The target is 7,8-dihydroneopterin aldolase from Bacteroidota.

Target sequence: MKGKVALSGMAFYGYHGYYTEENKLGNHYTVDLEVETNFTKMDDELESTINYETLYTSTKEVMLKPLKLLETLAYLIAKKILQDNAAAIKVRVKVIKHQPPIGGLCESASAELELER

Starting minibinder sequence: GNGYYANAAESIADDVYEIIGDEGVLDHLDKFKSIIRKVDFGEAPFTSQSLQDIVDLLEFMKAKLSEKDFYKEARRVAQAAHAATDISKANQ

This is the structural model for those sequences.
Amino acid sequence: MKGKVALSGMAFYGYHGYYTEENKLGNHYTVDLEVETNFTKMDDELESTINYETLYTSTKEVMLKPLKLLETLAYLIAKKILQDNAAAIKVRVKVIKHQPPIGGLCESASAELELER
Amino acid sequence: GNGYYANAAESIADDVYEIIGDEGVLDHLDKFKSIIRKVDFGEAPFTSQSLQDIVDLLEFMKAKLSEKDFYKEARRVAQAAHAATDISKANQ
Repeated sequence: MKGKVALSGMAFYGYHGYYTEENKLGNHYTVDLEVETNFTKMDDELESTINYETLYTSTKEVMLKPLKLLETLAYLIAKKILQDNAAAIKVRVKVIKHQPPIGGLCESASAELELER
Repeated sequence: GNGYYANAAESIADDVYEIIGDEGVLDHLDKFKSIIRKVDFGEAPFTSQSLQDIVDLLEFMKAKLSEKDFYKEARRVAQAAHAATDISKANQ
């Protein structure tokens, strides 16, 4: 039985970005992810599904290391999710940088991608 | 421009001081408020010293606050600082 497990709005304070101000001041980020998997048992056991805590931990590990591009963050999160969760078939990741300093008022900038095993 | 960010900086400073409760943060908060106000009203540009003074505030906050409280307050400080850089560039 195919299904999806998702975490939305995972919040991080990070120092990613191309500009020095971003790398020094930091910024607010949120990450949305969605994992496609086959549910093999519906026995109300944690072992039978993708563990939310593992998804969060894998995401946090990537978000703690400053990078320049949102696309790179999204790719590395998706890749790590697949590496850390053998049951994961496909991962969709969206990384959102809030109030990016782009020379004008802007609520957010984001990158979204999908990676299949 | 209209004092929005200057007022935000005052509110942020009050909240940060209330949570930290350490008078050692007051000089950092005074500098933060002054930087944001002067840029918001077009009285001074956002400079490399402005950036460093706000970084020093964020480092003090990181040392004194829980991870949750730092996340909540640092995003407000960073938002005001990023807005100030944008305003300063637009005034050049």

All structures here are computed, and every verdict on binding comes from a prediction of the interface, not from a measurement.

What happens when the starting binder takes the mutation H82→V in helix 4?

Result: The mutant scores below the start, which remains the current lead. Histidine touches the target's E22, L25 and P101 and hydrogen-bonds to N27 and the G26 backbone. A valine side chain cannot form those bonds, but the mutant is not placed reliably, so its contacts are unknown.

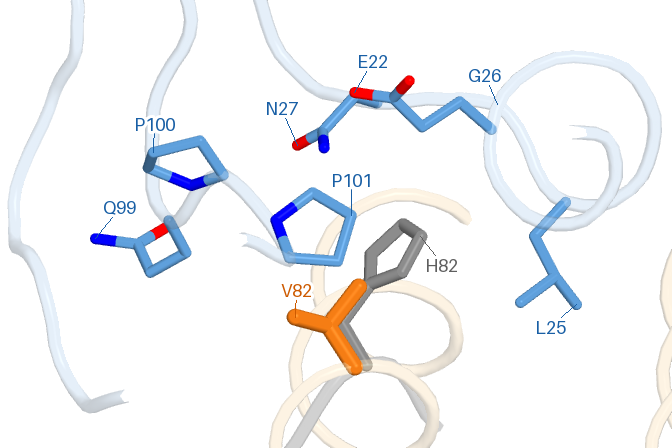
H82→V overlaid on the earlier pose, with the old side chain gray, the new one orange and target residues, including L25, N27 and P101, blue. In every panel, a dashed line is a polar contact in that particular model; some don't hold up in repeat predictions, and the text doesn't count them.

How does R75→S, also in helix 4, compare with the start?

Result: Predicted affinity rises, and S75 is carried forward. Arginine hydrogen-bonds to target H28, while serine keeps contact without the bond. The contacts do not explain the gain, though a long, charged side chain may be awkward here.

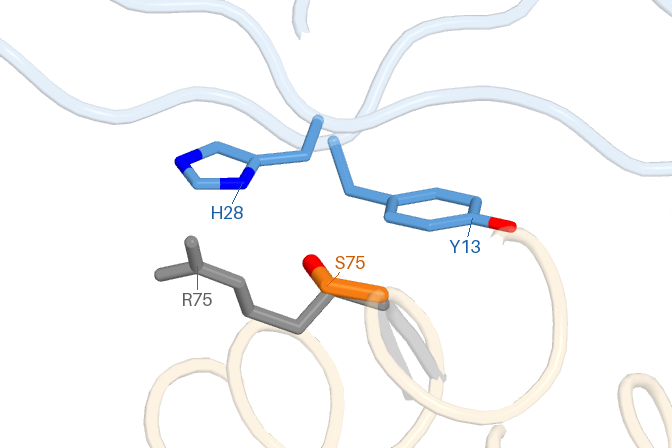
R75→S beside target Y13 and H28.

With S75 in place, what does A74→I do next door?

Result: The mutant scores far below the current lead. Both side chains meet target Y13, but binder F70 now loses Y13 and binder S75 loses target H28. The branched isoleucine probably wedges the surfaces apart.

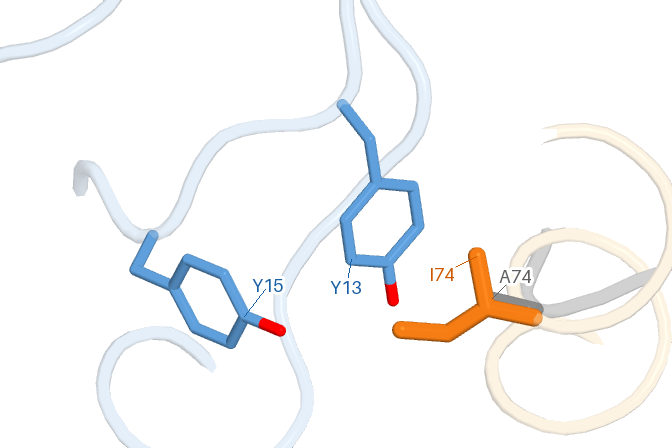
A74→I near target Y13 and Y15.

What follows from Y71→I, one turn earlier in helix 4?

Result: Predicted affinity rises sharply, and the current lead now carries I71 and S75. Isoleucine keeps tyrosine's contacts with target strand residues A11, F12, Y13 and H28, without the hydrogen bond to H28. Binder H82 gains target E21, although binder S75 loses its contact and hydrogen bonds to the target's G26 and G103 backbones disappear. A compact hydrophobic group may simply fit these strands better.

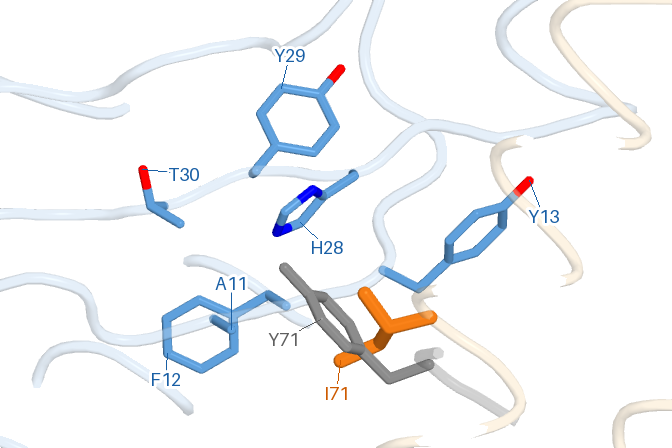
Y71→I against target A11, F12, Y13 and H28.

How does I71→H fare at the same position?

Result: By the model, this mutant is less likely to bind, so I71 stays. Histidine retains target A11, F12 and Y13 and hydrogen-bonds to H28 and the F12 backbone, while binder H82 gains hydrogen bonds too. These may not repay the cost of burying a polar ring.

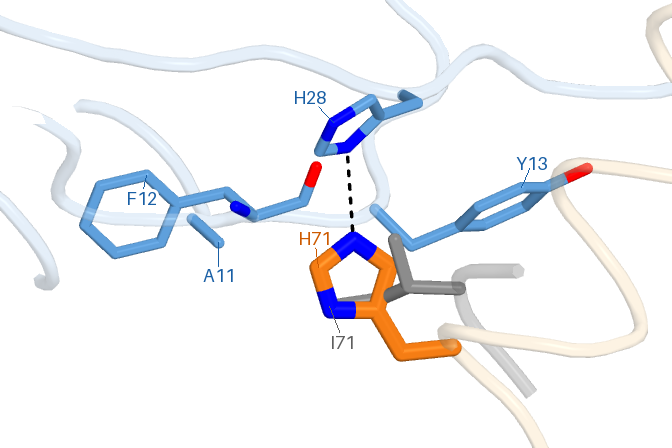
I71→H with target A11, F12, Y13 and H28.

What does H82→V do now that the binder carries I71 and S75?

Result: It scores about level with the current lead and is not kept. Histidine touches target E21, E22, L25 and P101, whereas valine reaches only P101. H82 lacks its earlier hydrogen bonds in this background, which may be why replacing it costs less than before.

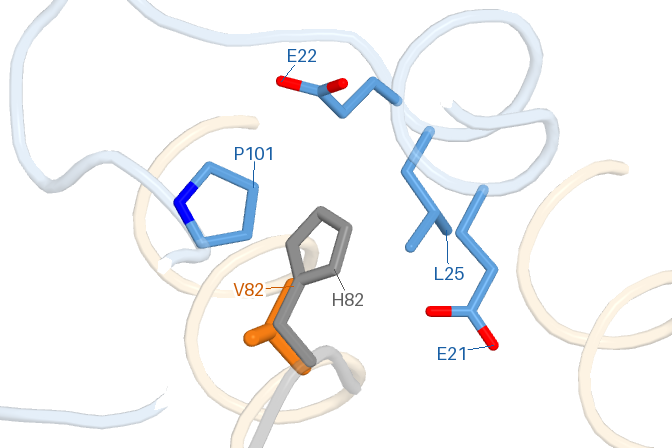
H82→V among target E21, E22, L25 and P101.

In helix 3, what is the effect of L51→D?

Result: Predicted affinity falls steeply. Leucine rests against K24 and L25 in a target helix, which aspartate only grazes. Some contacts form elsewhere, but binder I71 loses target Y13 and H28, and binder A81 loses target L25. A short, charged group seems a poor substitute for this hydrophobic cover.

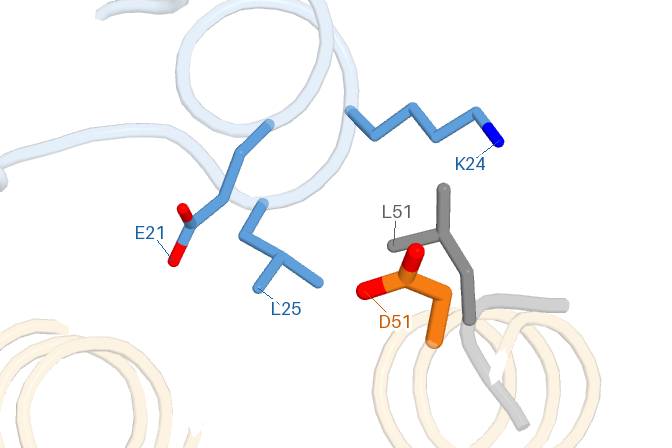
L51→D beside target E21, K24 and L25.

Further along helix 3, how does K62→L compare?

Result: It scores far below the current lead. Lysine just brushes target Y15, and leucine has no lasting target contact. Binder I71 loses target Y13, while binder H82 gains a hydrogen bond to target N27. These small shifts do not explain so large a drop.

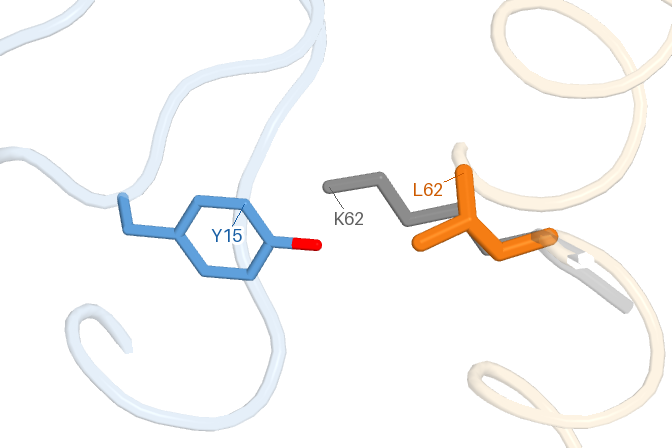
K62→L near target Y15.

Back in helix 4, what comes of S75→L?

Result: The model rates this mutant much less likely to bind. Serine only skims target Y13 and H28 in the current lead. Leucine's branched bulk may crowd them, but the mutant's position on the target is too uncertain to tell.

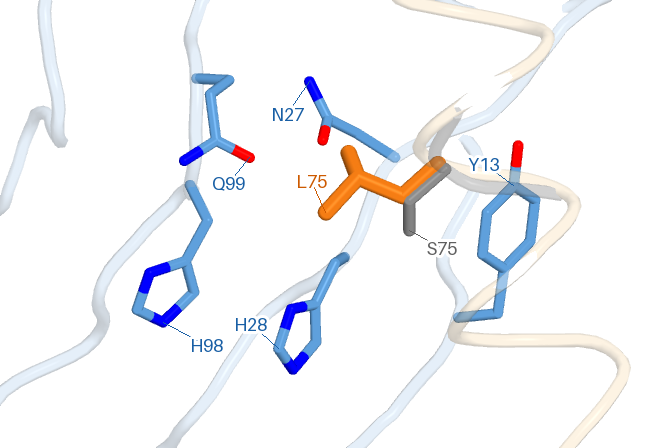
S75→L overlaid on the earlier pose, near target Y13, H28 and Q99.

What if helix 3 takes an aromatic ring through L58→F?

Result: There is a large fall in predicted affinity. Leucine contacts target L25. Phenylalanine keeps that contact and also reaches target Y13, but binder A81 loses L25. The ring may disturb how the two binder helices settle around that residue.

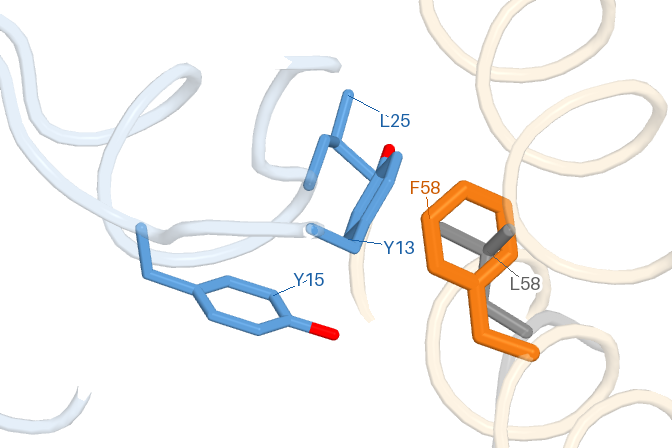
L58→F with target Y13, Y15 and L25.

How does a positive charge from L51→K perform?

Result: The mutant scores below the current lead. Lysine trades leucine's contacts with target K24 and L25 for a salt bridge to target E21. As with aspartate, contacts form elsewhere while binder I71 loses target Y13 and H28. Both charges fare worse, suggesting that nonpolar contact matters more here.

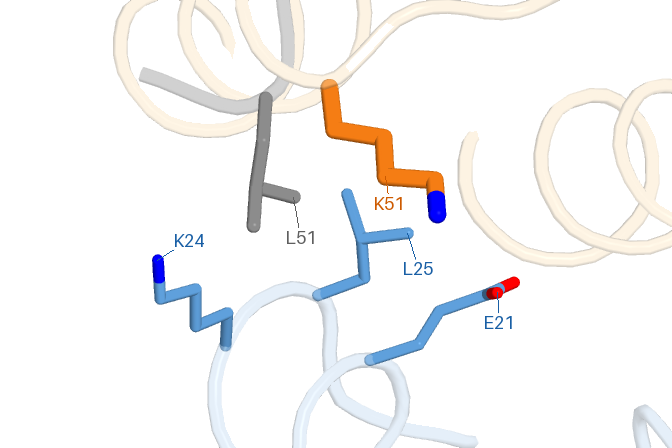
L51→K beside target E21, K24 and L25.

One turn along helix 3, what does V55→W change?

Result: Predicted affinity falls. Valine and tryptophan both lie against target K24, so the large ring adds no new partner. The contacts give no clear reason for the decline.

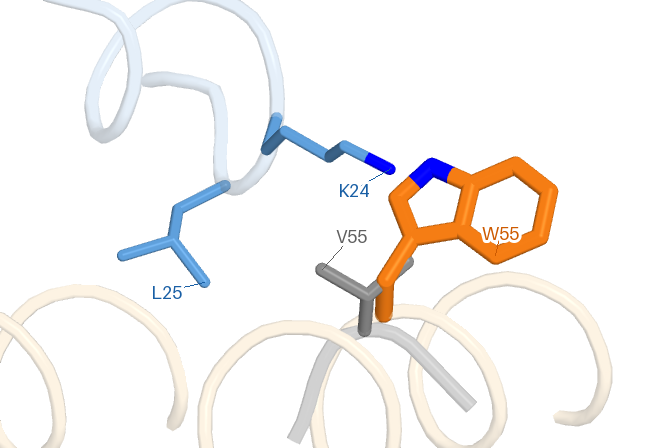
V55→W near target K24 and L25.

What happens with H82→Y in helix 4?

Result: The mutant scores above the current lead and replaces it, adding Y82 to I71 and S75. Tyrosine keeps histidine's contacts with target E21, E22, L25 and P101, leans on N27, and hydrogen-bonds to N27 and the G26 backbone. Binder Q79 also gains a hydrogen bond to the target's Q99 backbone. The longer aromatic side chain appears to fill this site while satisfying its polar groups.

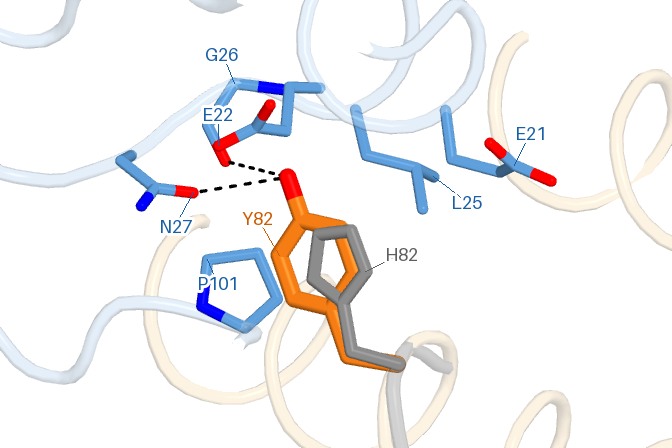
H82→Y among target E21, E22, L25, G26, N27 and P101.

With Y82 in place, how does I71→L compare?

Result: Predicted affinity is essentially unchanged, and I71 is retained. Leucine keeps target A11, Y13 and H28 but loses F12, while binder E67 gains a salt bridge to target K60. Either aliphatic shape seems acceptable.

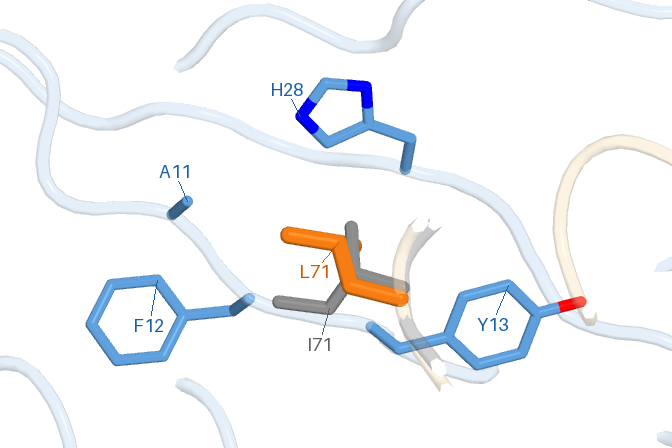
I71→L against target A11, F12, Y13 and H28.

What does the model make of A74→W?

Result: It finds the mutant far less likely to bind. Alanine touches only target Y13, whereas tryptophan also reaches L25, G26, N27 and H28 and hydrogen-bonds to the L25 backbone. However, binder I54 loses target L25, and binder I71 loses target A11 and F12. As with isoleucine here, added bulk seems to displace neighbouring contacts.

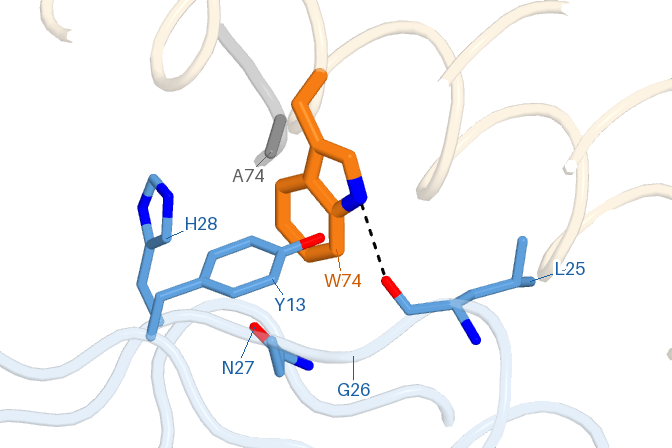
A74→W with target Y13, L25, G26, N27 and H28.

How does the binder respond to S75→D?

Result: The mutant scores about the same as the current lead, so S75 stays. Aspartate sits against target H28, which serine only brushes, and binder E67 forms a salt bridge with target K60. A short polar side chain appears to be tolerated even when charged.

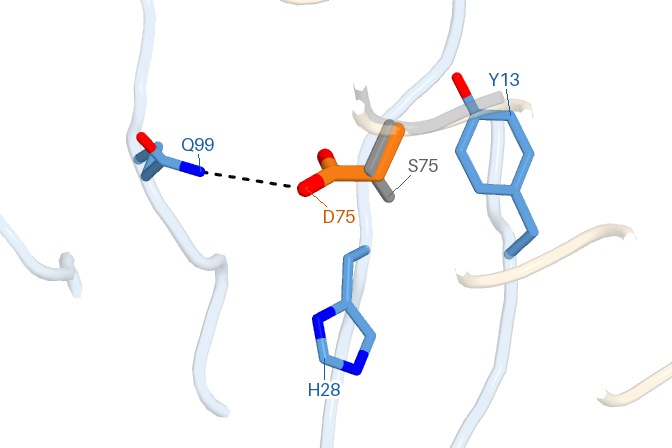
S75→D near target Y13, H28 and Q99.

What is the effect of Y82→A?

Result: Predicted affinity falls a long way. Alanine gives up tyrosine's hydrogen bonds and broad contact, leaving a faint touch on target P101. Binder A78 also loses target L25, and binder Q79 loses its bond to target Q99, suggesting that tyrosine steadies this stretch of helix 4 on the target.

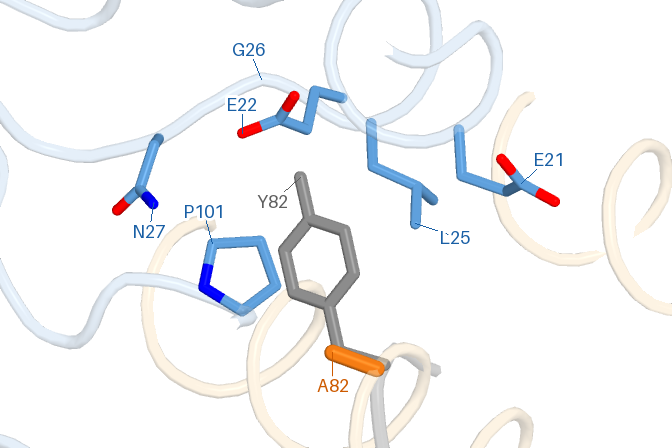
Y82→A among target E21, E22, L25, G26, N27 and P101.

And what about Y82→S?

Result: This mutant also scores far below the current lead. Serine hardly reaches target P101, the same neighbouring contacts vanish, and binder I54 loses target L25 as well. A hydroxyl apparently cannot stand in for tyrosine without the ring's reach.

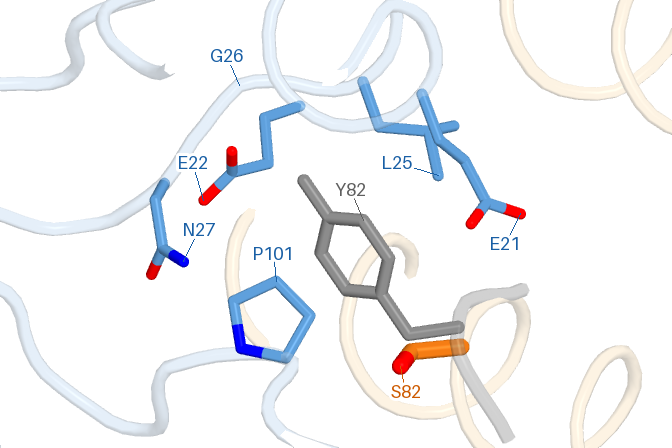
Y82→S with target E21, E22, L25, G26, N27 and P101.

What does F70→Y do earlier in helix 4?

Result: By the model, binding is about equally likely, and F70 stays. Both rings lie against target Y13, and tyrosine adds a hydrogen bond to target Y15. That bond may merely replace one with water.

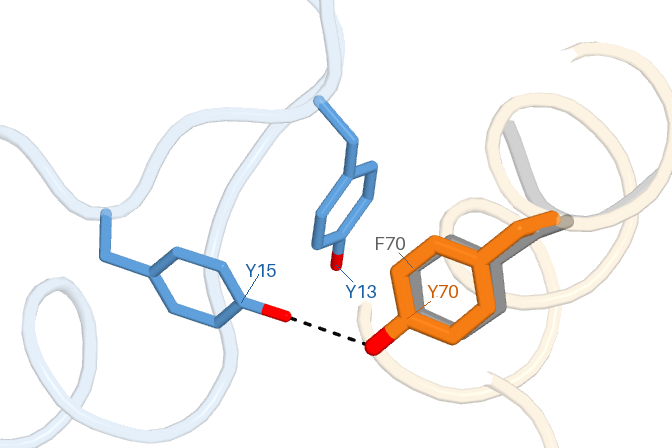
F70→Y beside target Y13 and Y15.

The best design overall carries Y71→I, R75→S and H82→Y. It scores far above the start, and its interface is predicted with confidence.

Final sequence: GNGYYANAAESIADDVYEIIGDEGVLDHLDKFKSIIRKVDFGEAPFTSQSLQDIVDLLEFMKAKLSEKDFIKEASRVAQAAYAATDISKANQ

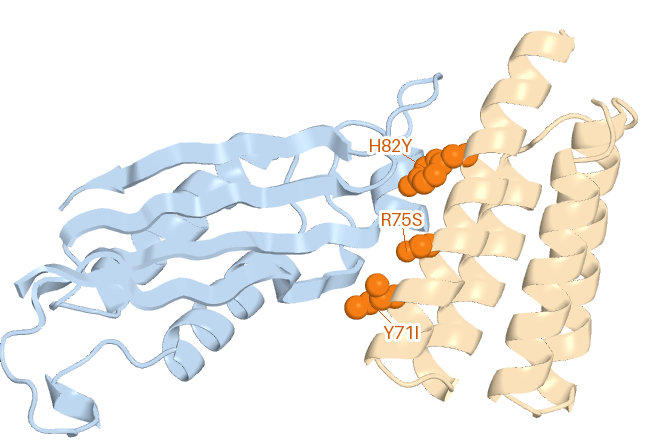
The final complex, with the target pale blue, the binder pale orange and the side chains changed by Y71→I, R75→S and H82→Y as orange spheres.

The predictions favor a binder that covers target L25 and Y13 with closely fitting nonpolar side chains. Binder L51, I54, L58, A78 and A81 surround target L25, with L51 and V55 also meeting target K24. Binder F70 and A74 lie against target Y13. Binder position 71 does best with isoleucine or leucine on the target's strands, and position 82 with tyrosine, which combines broad contact with hydrogen bonds to target G26 and N27.

The predictions also favor keeping alanine at binder position 74, a short polar residue at 75 and, for unclear reasons, lysine at 62. They argue against charge at 51, larger rings at 55 and 58, polar rings at 71, bulk at 74 or 75, and very small residues in place of Y82. An extra hydrogen bond or salt bridge does not by itself raise predicted affinity, so each new contact should be weighed against those it displaces.